Designing a minibinder for an Oleiphilus L,D-TPase domain protein

The target is an L,D-TPase catalytic domain-containing protein from unclassified Oleiphilus.

Target sequence: MIQRILIFLSKQELHSFDLHGNRTVYPVSTAKNGSGQLEGSFCTPLGYHIVKHKIGHQLSRDTVFKARTPQIKSFTEARYLAEPNEDWILSRILWLSGCEPGFNRLGEVDSKNRYIYIHGTPDQEPIDQPLSHGCIRMRCDDVITLFDQTPIYTQVQIQN

Starting binder sequence: MSFFEKVKEILEKLTFEEVQELHRLLMEKLDKQFEEAEKVAKENGEPLDDEDFKEYKKMVNKISGISFEIQRKIISIFMDELEKKEKEEEKQ

Here is the predicted structure of the unmutated complex.
């Protein structure tokens, strides 16, 4: 079971810590626009968060999500090539909620209402680079591993 | 004895797993308070006023203080485990 998650925007890394203090480091891709709290900024929000919702339990690695809803058609390389502008959300969603009123919770700075996720992304996409529109992108296998170990309300700290 | 000194004393009596579960429950409680604040504001058709916001900030300050003490204890345990692993490697 994961006890807490640290996300370092400067490193493009997610560090998970289990109940025994074991650390796992995953490469991520966060917002191209850098850090920022405001709705509509396309930035990754800073600060203390929790995992509020988990979506995709036991679903296929290739499951595609639209508006948090699993789709019937699975992801394929052919679909990736045919839809070059699609912002793919794959495998699992860990939906974050802020813990800091006026900074990442409530009003126009609410990470949950901005739909900030940790989620899977196609293997064809670069990782280790800030290329998202605000979410924290992971390899599908990595996010599945993290998801299966991470209960709701787990702490998530996002920092530079 | 201050509030946070009482918190520290209680945390020392808990197992690591109990400390983790307590923190998770505190985050759940905090989140439910924010959900209620949003619901009330929506039902009234008005944003929270300055006095309501001050009360939520006071609660957040107390919970943040508890969360800080919990995280400090967790980090200390984690650093101790890294030191044990390093010493075991040196003995081999």
């Amino acid at each position: 079971m994961i006890q807490r998650i640290l996300i370092f925007l400067s490193k493009q890394e997610l560090h998970s810590f289990d109940l025994h203090g074991n650390r796992t480091v995953y490469p991520v891709s966060t917002a191209k626009n850098g850090s920022g709290q405001l709705e509509g900024s396309f930035c990754t929000p800073l600060g203390y968060h929790i995992v509020k919702h988990k979506i995709g339990h036991q679903l296929s690695r290739d499951t595609v999500f639209k508006a948090r809803t699993p789709q019937i058609k699975s992801f394929t390389e052919a679909r990736y090539l045919a839809e070059p502008n699609e912002d793919w959300i794959l495998s699992r969603i860990l939906w974050l909620s802020g813990c800091e009123p006026g900074f990442n919770r409530l009003g126009e700075v609410d990470s949950k209402n901005r739909y900030i996720y940790i989620h899977g992304t196609p293997d064809q996409e670069p990782i280790d680079q800030p290329l998202s529109h605000g979410c924290i992108r992971m390899r599908c296998d990595d996010v599945i591993t993290l998801f299966d170990q991470t209960p709701i309300y787990t702490q998530v700290q996002i920092q530079n | 004895m201050s509030f946070f000194e009482k918190v520290k004393e209680i945390l020392e009596k808990l197992t690591f797993e109990e400390v983790q579960e307590l923190h998770r429950l505190l985050m759940e409680k905090l989140d439910k308070q924010f959900e209620e604040a949003e619901k009330v504001a929506k039902e009234n058709g008005e944003p929270l006023d300055d006095e309501d916001f001050k009360e939520y900030k006071k609660m957040v300050n107390k919970i943040s203080g508890i969360s800080f003490e919990i995280q400090r204890k967790i980090i200390s345990i984690f650093m101790d485990e890294l030191e044990k692993k390093e010493k075991e490697e040196e003995k081999q």

All structures and binding effects here are computed rather than measured, and may be mistaken.

What happens when the binder's His23 changes to Tyr, Leu30 to Ala and Glu35 to Pro? Predicted binding is reduced, so the starting sequence remains the working design. All three positions lie in helix 2, where proline could disrupt backbone hydrogen bonding. Neither sequence docks convincingly, however, so contacts cannot explain the result.

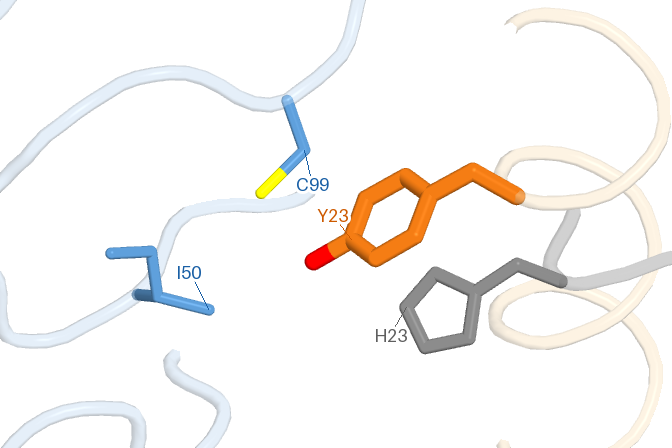
His23 to Tyr near target Ile50 and Cys99, with the old binder overlaid on the new pose, the old side chain gray, the new one orange and target residues blue. The close-ups each come from a single predicted structure, whose polar contacts are dashed; a bond that most other predictions lack is treated as absent in the text.

How does the binder respond to Arg24 to Met, in helix 2? Predicted binding is essentially unchanged, and Arg stays. Trading a positive charge for a flexible hydrophobic chain still leaves the binder without a reliable placement on the target.

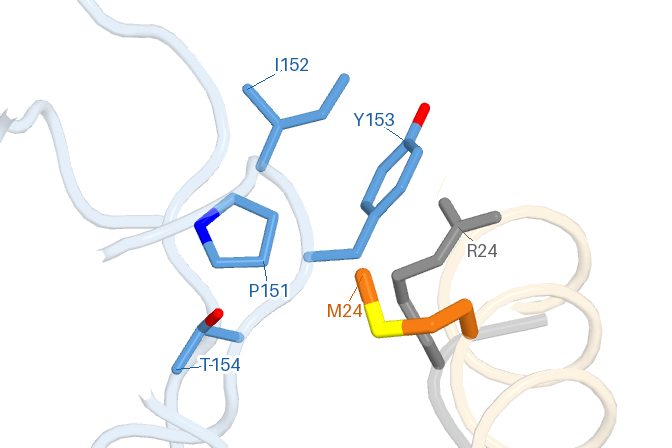
Arg24 to Met, with target Pro151, Ile152, Tyr153 and Thr154.

What follows from Phe53 to Met and Glu81 to Thr, both in binder helix 3? The pair is expected to enhance affinity and is carried forward. The binder now docks in a defined way, with Met53 against the target's loop residues Pro101 and Leu106, while Thr81 makes no lasting contact. Flexible methionine may fit this nonpolar patch better than a rigid ring, though neither replacement is tested alone.

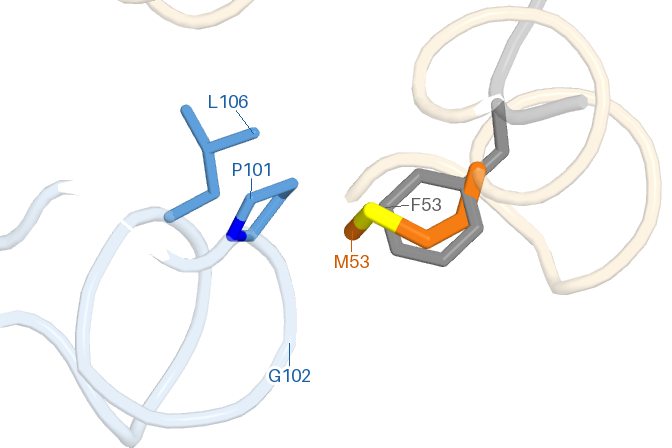
Phe53 to Met, with target Pro101, Gly102 and Leu106.

What is the effect of Glu35 to Asp in binder helix 2? Predicted affinity increases, and Asp35 joins the working design. Glutamate forms a salt bridge with target Lys52, whereas aspartate pairs with both Lys52 and Arg105. The shorter chain probably holds its negative charge in a better place between them, outweighing the lost packing of binder Asp31 on target Ile50.

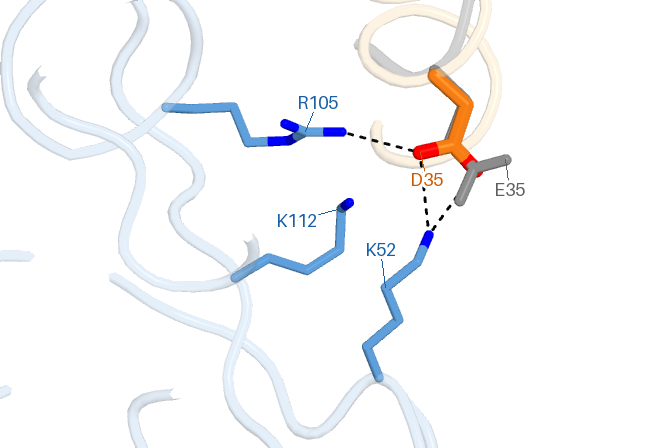
Glu35 to Asp, with target Lys52, Arg105 and Lys112.

How does the binder fare with Met27 to Phe, Ser64 to Phe and Phe78 to Tyr? This variant is predicted to strengthen binding and becomes the working design. Phe27 keeps methionine's contact with target Ile50 and adds Cys99. Across in helix 3, Phe64 reaches target Tyr48 and Glu100, where serine had no steady partner. Tyr78 retains target His20 but leaves Gly21, and binder His23 gains a hydrogen bond to target Gln3. Broader aromatic packing is a plausible reason, but the credit cannot be divided.

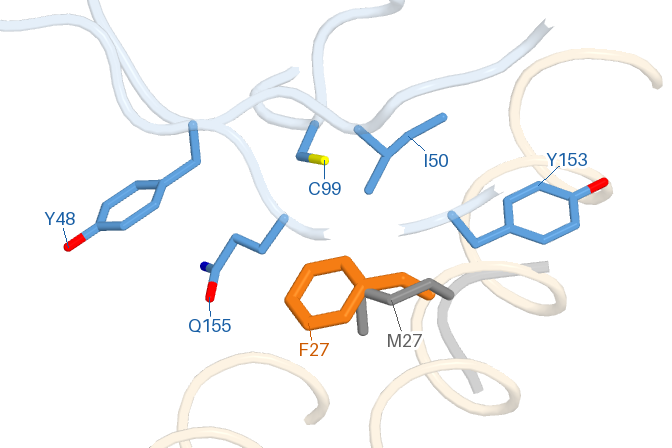
Met27 to Phe, with target Tyr48, Ile50, Cys99, Tyr153 and Gln155.

What comes of Gln20 to Met, Phe34 to Glu and Val60 to Tyr in the binder? Predicted affinity decreases sharply, and the variant is dropped. Previously, Gln20 hydrogen-bonds to the backbone of target Leu19, Phe34 rests on target Cys99, Pro101 and Arg105, and Val60 also meets Pro101. Afterwards, no dependable docking remains. Burying a charge at 34 or crowding Pro101 with tyrosine could each be responsible, and the lost hydrogen bond may contribute.

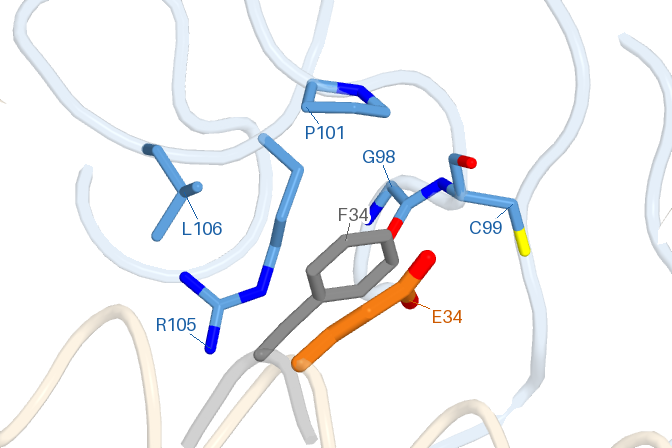
Phe34 to Glu, with the variant overlaid on the earlier design's pose beside target Gly98, Cys99, Pro101, Arg105 and Leu106.

What about Gln20 to Val, Lys57 to Leu, Val60 to Ala and Thr81 to Asn? Predicted binding is improved, and all four binder replacements are kept. Val20 gives up the backbone hydrogen bond but lies against target Gln3 as well as Leu19. Ala60 still contacts target Pro101, Leu57 only grazes it where lysine packed, and position 81 remains unengaged. Binder Phe34 and Leu48 gain target Leu106, and binder Arg24 gains target Thr154, although the His23 hydrogen bond and Tyr78's contact with target His20 disappear. Less bulk around Pro101 may let the helices settle differently.

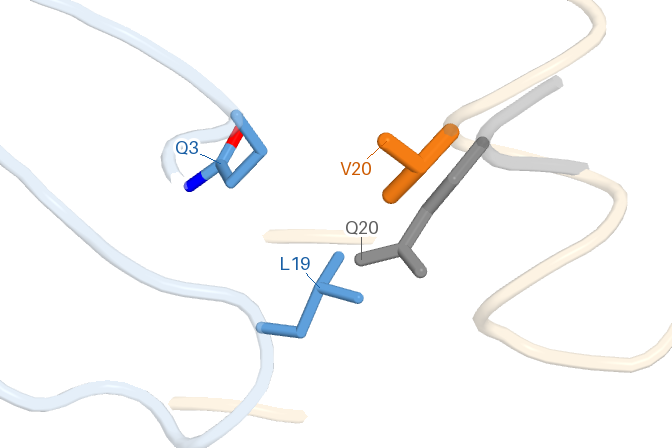
Gln20 to Val, with target Gln3 and Leu19.

Where do the binder replacements Arg24 to Val, Phe68 to Lys and Tyr78 to Gln lead? Together they are predicted to be advantageous, and they enter the working design. Tyr78 engages only target Gly21, whereas Gln78 hydrogen-bonds to the backbone of target Asp18 and Leu19 and lies along Leu19, His20 and Gly21. A slim amide seems suited to this exposed backbone, though its effect is not isolated. Val24 keeps just Tyr153 of arginine's target partners, and position 68 has no steady contact either way. Binder Gln71 and Ile74 also engage target Gln3, the former through a hydrogen bond.

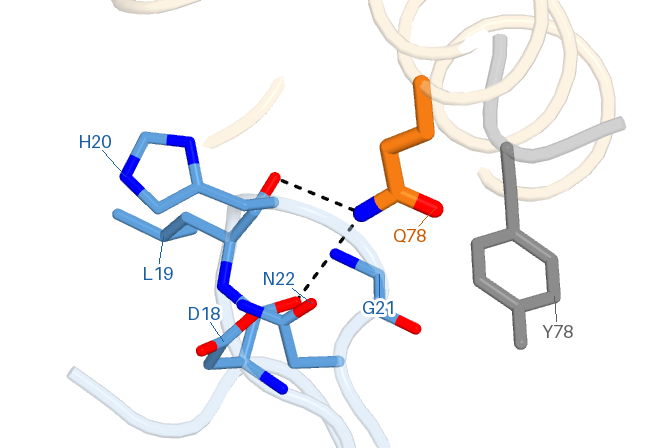
Tyr78 to Gln, with target Asp18, Leu19, His20, Gly21 and Asn22.

What if binder His23 changes to Tyr and Gln78 to Tyr? The variant is predicted to weaken binding greatly and is set aside. Tyr23 preserves histidine's hydrogen bond to target Gln155 and adds packing there. Tyr78 still bonds to the backbone of target Asp18, but no longer to Leu19. Binder Gln71 and Ile74 lose target Gln3, and binder Val24 loses target Tyr153, suggesting that the larger rings displace their neighbors.

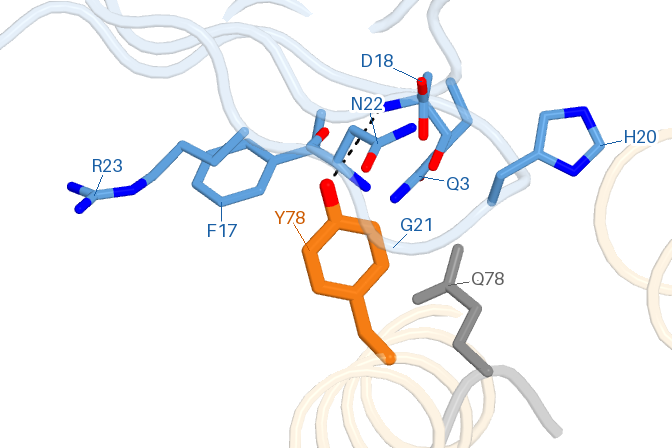
Gln78 to Tyr, with target Gln3, Phe17, Asp18, His20, Gly21, Asn22 and Arg23.

How do His23 to Tyr and Gln78 to Tyr behave alongside Leu57 to Val? Predicted binding is again much reduced, so the working design stands. Binder Val57 sits more fully on target Pro101, and Tyr23 again bonds to target Gln155. This time the Gln3 contacts survive, but Tyr78 still lacks the hydrogen bond to target Leu19, and binder Met53 leaves target Gly102. That recurring loss at Leu19 may matter, although the two tyrosines cannot be judged separately.

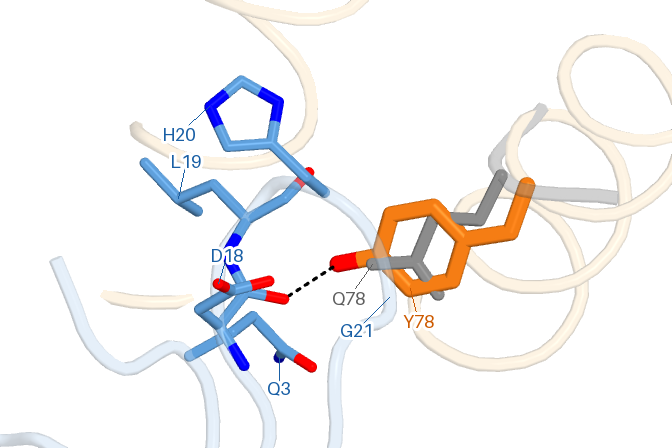
Gln78 to Tyr, with target Gln3, Asp18, Leu19, His20 and Gly21.

What do Val20 to Glu, Glu28 to Lys and Met59 to Asn do to the binder? They are expected to reduce affinity substantially and are not kept. Glu20 leaves target Leu19 for Gln3 and a salt bridge with Arg4. Lys28 lies on target Tyr153 as glutamate did, and position 59 has no stable partner. Binder Val24, Leu48 and Met53 lose target Tyr153, Leu106 and Gly102, respectively, so the new charge pairing may come at the expense of packing elsewhere.

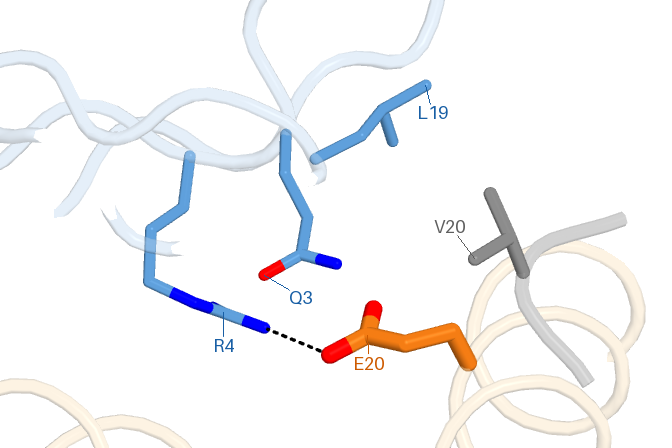
Val20 to Glu, with target Gln3, Arg4 and Leu19.

What is the result of combining Val20 to Glu with Asn61 to Gln and Met79 to Phe? Predicted affinity decreases steeply, leaving the working design as it is. Here binder Glu20 stays on target Leu19 without a salt bridge, while positions 61 and 79 make no consistent contact. Binder Gln71 switches from target Gln3 to Gln155, and binder Met53 and Ala60 lose target Gly102 and Pro101. Glu20 is common to this variant and the previous one, suggesting, without proving, that a charge suits the spot beside Leu19 poorly.

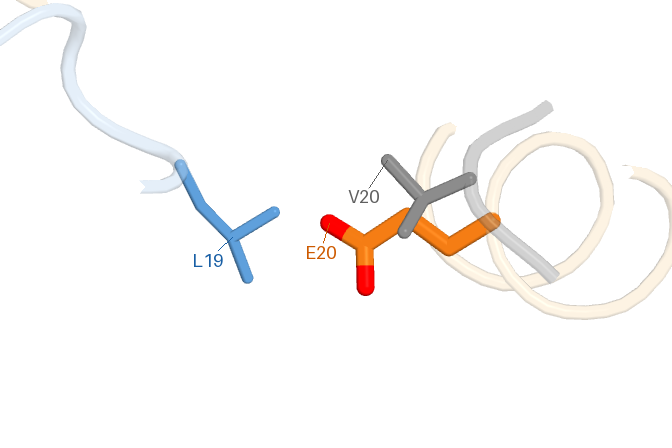
Val20 to Glu, with target Leu19.

How does Glu28 to Asp, alone in binder helix 2, turn out? It is predicted to be highly damaging, and Glu stays. Aspartate still touches target Tyr153 and even adds a hydrogen bond to it. However, binder Ala37, Met53 and Tyr56 lose target Leu106, Gly102 and Pro101, while binder Ile75 and Gln78 pick up target Arg4. The shorter chain may tilt the binder away from the Pro101 loop as it reaches for the tyrosine.

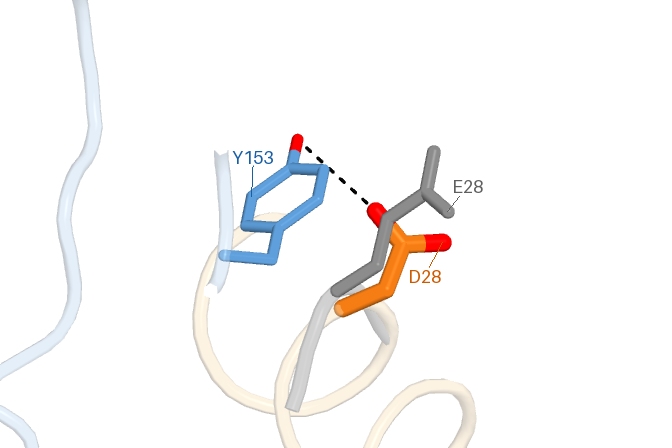
Glu28 to Asp, with target Tyr153.

What happens with Phe27 to Leu, Phe34 to Trp, Met53 to Leu and Ile74 to Thr? Predicted binding is strongly reduced, and none of these binder replacements is retained. Leu27 and Trp34 both lose target Cys99, though tryptophan reaches Leu106. Leu53 merely brushes target Leu106, where methionine also covered Pro101 and Gly102, and Thr74 scarcely meets target Gln3. Hydrophobic character alone seems insufficient here, since shape and reach change too, but no single replacement can be blamed.

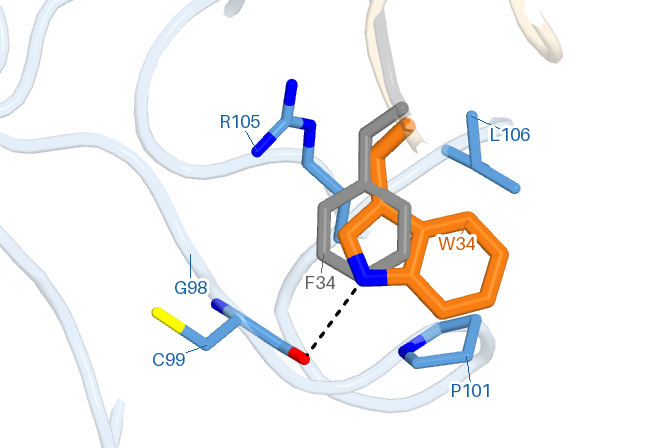
Phe34 to Trp, with target Gly98, Cys99, Pro101, Arg105 and Leu106.

What if the binder takes Glu28 to Asp together with Phe34 to Asn? This pair is predicted to weaken binding markedly and is discarded. The binder shifts on the target, Asp28 no longer holds target Tyr153, and Asn34 keeps only Arg105 of phenylalanine's partners. A small polar amide is probably a poor cover for target Cys99 and Pro101. Still, Asp28 is already costly alone, so asparagine's share is uncertain.

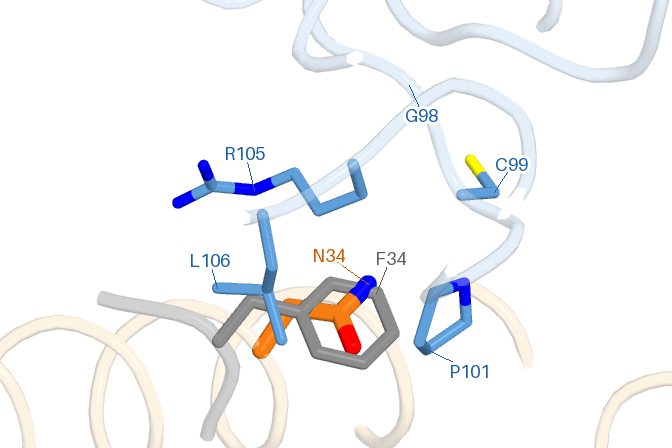
Phe34 to Asn, with target Gly98, Cys99, Pro101, Arg105 and Leu106.

How do Phe16 to Asn and Ser67 to His affect the binder? They are expected to reduce affinity considerably, and the working design is unchanged. Phe16 packs against target Leu19, which Asn16 hardly reaches. His67 contacts target Tyr48 and Gln155, where serine only skimmed Gln155. Binder Gln78 also loses its packing and hydrogen bond with Leu19, so a looser hold on that residue may outweigh the added contact, or histidine may crowd the interface.

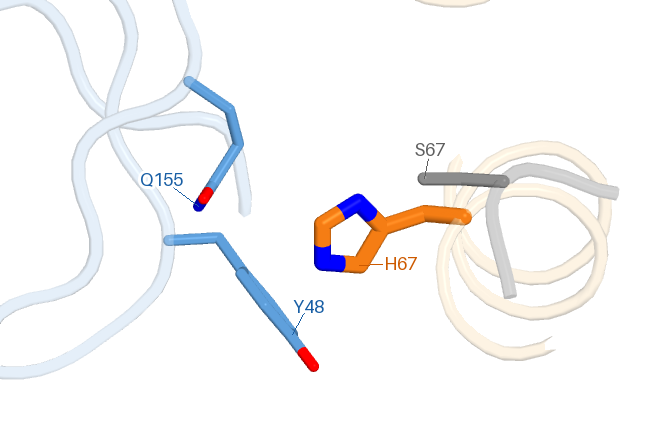
Ser67 to His, with target Tyr48 and Gln155.

What does Gln71 to Ser do in binder helix 3? Predicted affinity decreases greatly, so Gln stays. Glutamine hydrogen-bonds to target Gln3, whereas the much shorter serine bonds to Arg4. Binder Ile77 and Asn81 gain target His20, but in helix 2, Val24, Phe27 and Ala37 lose target Tyr153, Gln155 and Leu106. Glutamine's reach appears to help seat both helices, so one hydrogen bond cannot simply stand in for another.

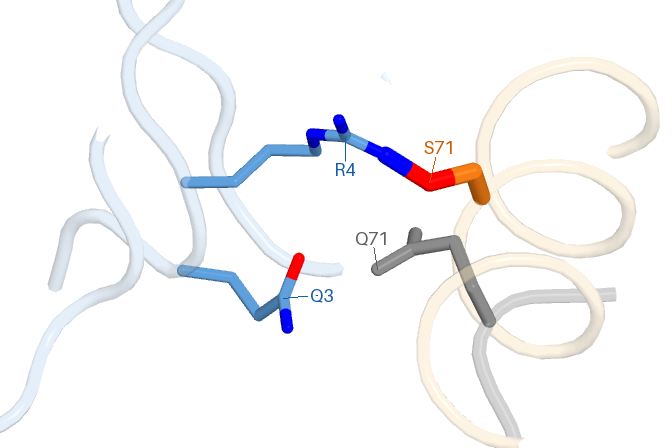
Gln71 to Ser, with target Gln3 and Arg4.

What is the effect of Glu28 to Lys by itself? It is predicted to be tolerated, with no clear gain, and the working design keeps Glu. Binder Lys28 rests on target Tyr153 just as glutamate does. Set beside the aspartate result, this suggests that length matters more than charge here. It also points to Glu20 or Asn59 as the likelier trouble in the earlier variant containing Lys28.

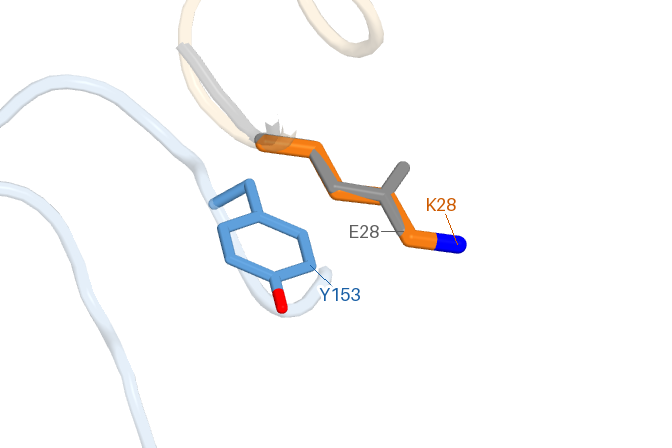
Glu28 to Lys, with target Tyr153.

The best design overall is the working design reached with Val24, Lys68 and Gln78. Its predicted binding is greatly improved over the start, and its interface is modelled with confidence.

Final binder sequence: MSFFEKVKEILEKLTFEEVVELHVLLFEKLDKQFDEAEKVAKENGEPLDDEDMKEYLKMANKIFGISKEIQRKIISIQMDNLEKKEKEEEKQ

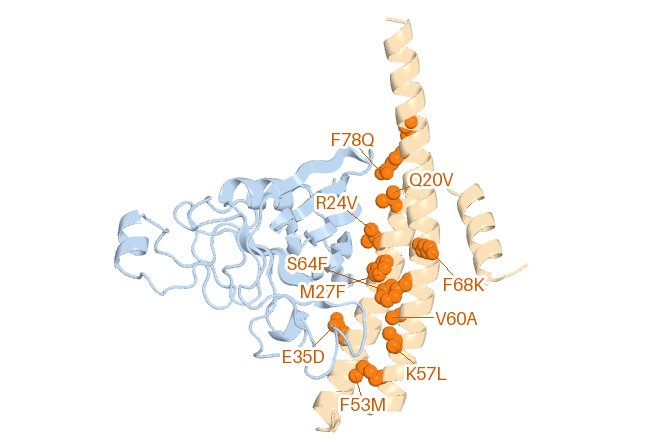
The final complex, with the target pale blue, the binder pale orange and side chains that differ from the start as orange spheres.

For this target, the predictions favor well-fitted hydrophobic side chains around Ile50, Cys99, Pro101 and Leu106. The binder supplies aromatic rings at 27, 34, 56 and 64, flexible Met53, Leu48, and small alanines at 37 and 60. Alongside, they favor acidic residues: binder Asp31, Asp35 and Glu38 pair with the patch formed by target Lys52, Arg105 and Lys112, with Asp preferred to Glu at 35. Target Tyr153 takes binder Val24 and a long side chain at 28, while target Gln155 accepts binder His23. At the other end, nonpolar binder Phe16 and Val20 cover target Leu19, binder Gln71 and Ile74 hold target Gln3, and binder Gln78 bonds to the backbone of target Asp18 and Leu19.

The predictions argue most directly against shortening binder position 28 to Asp or 71 to Ser. With less certainty, because these replacements come in groups, they disfavor Glu at 20, Asn at 16, polar residues at 34, a bulky ring at 60, and tyrosines at both 23 and 78. They generally favor keeping the whole interface seated over gaining a local hydrogen bond or salt bridge that costs packing elsewhere.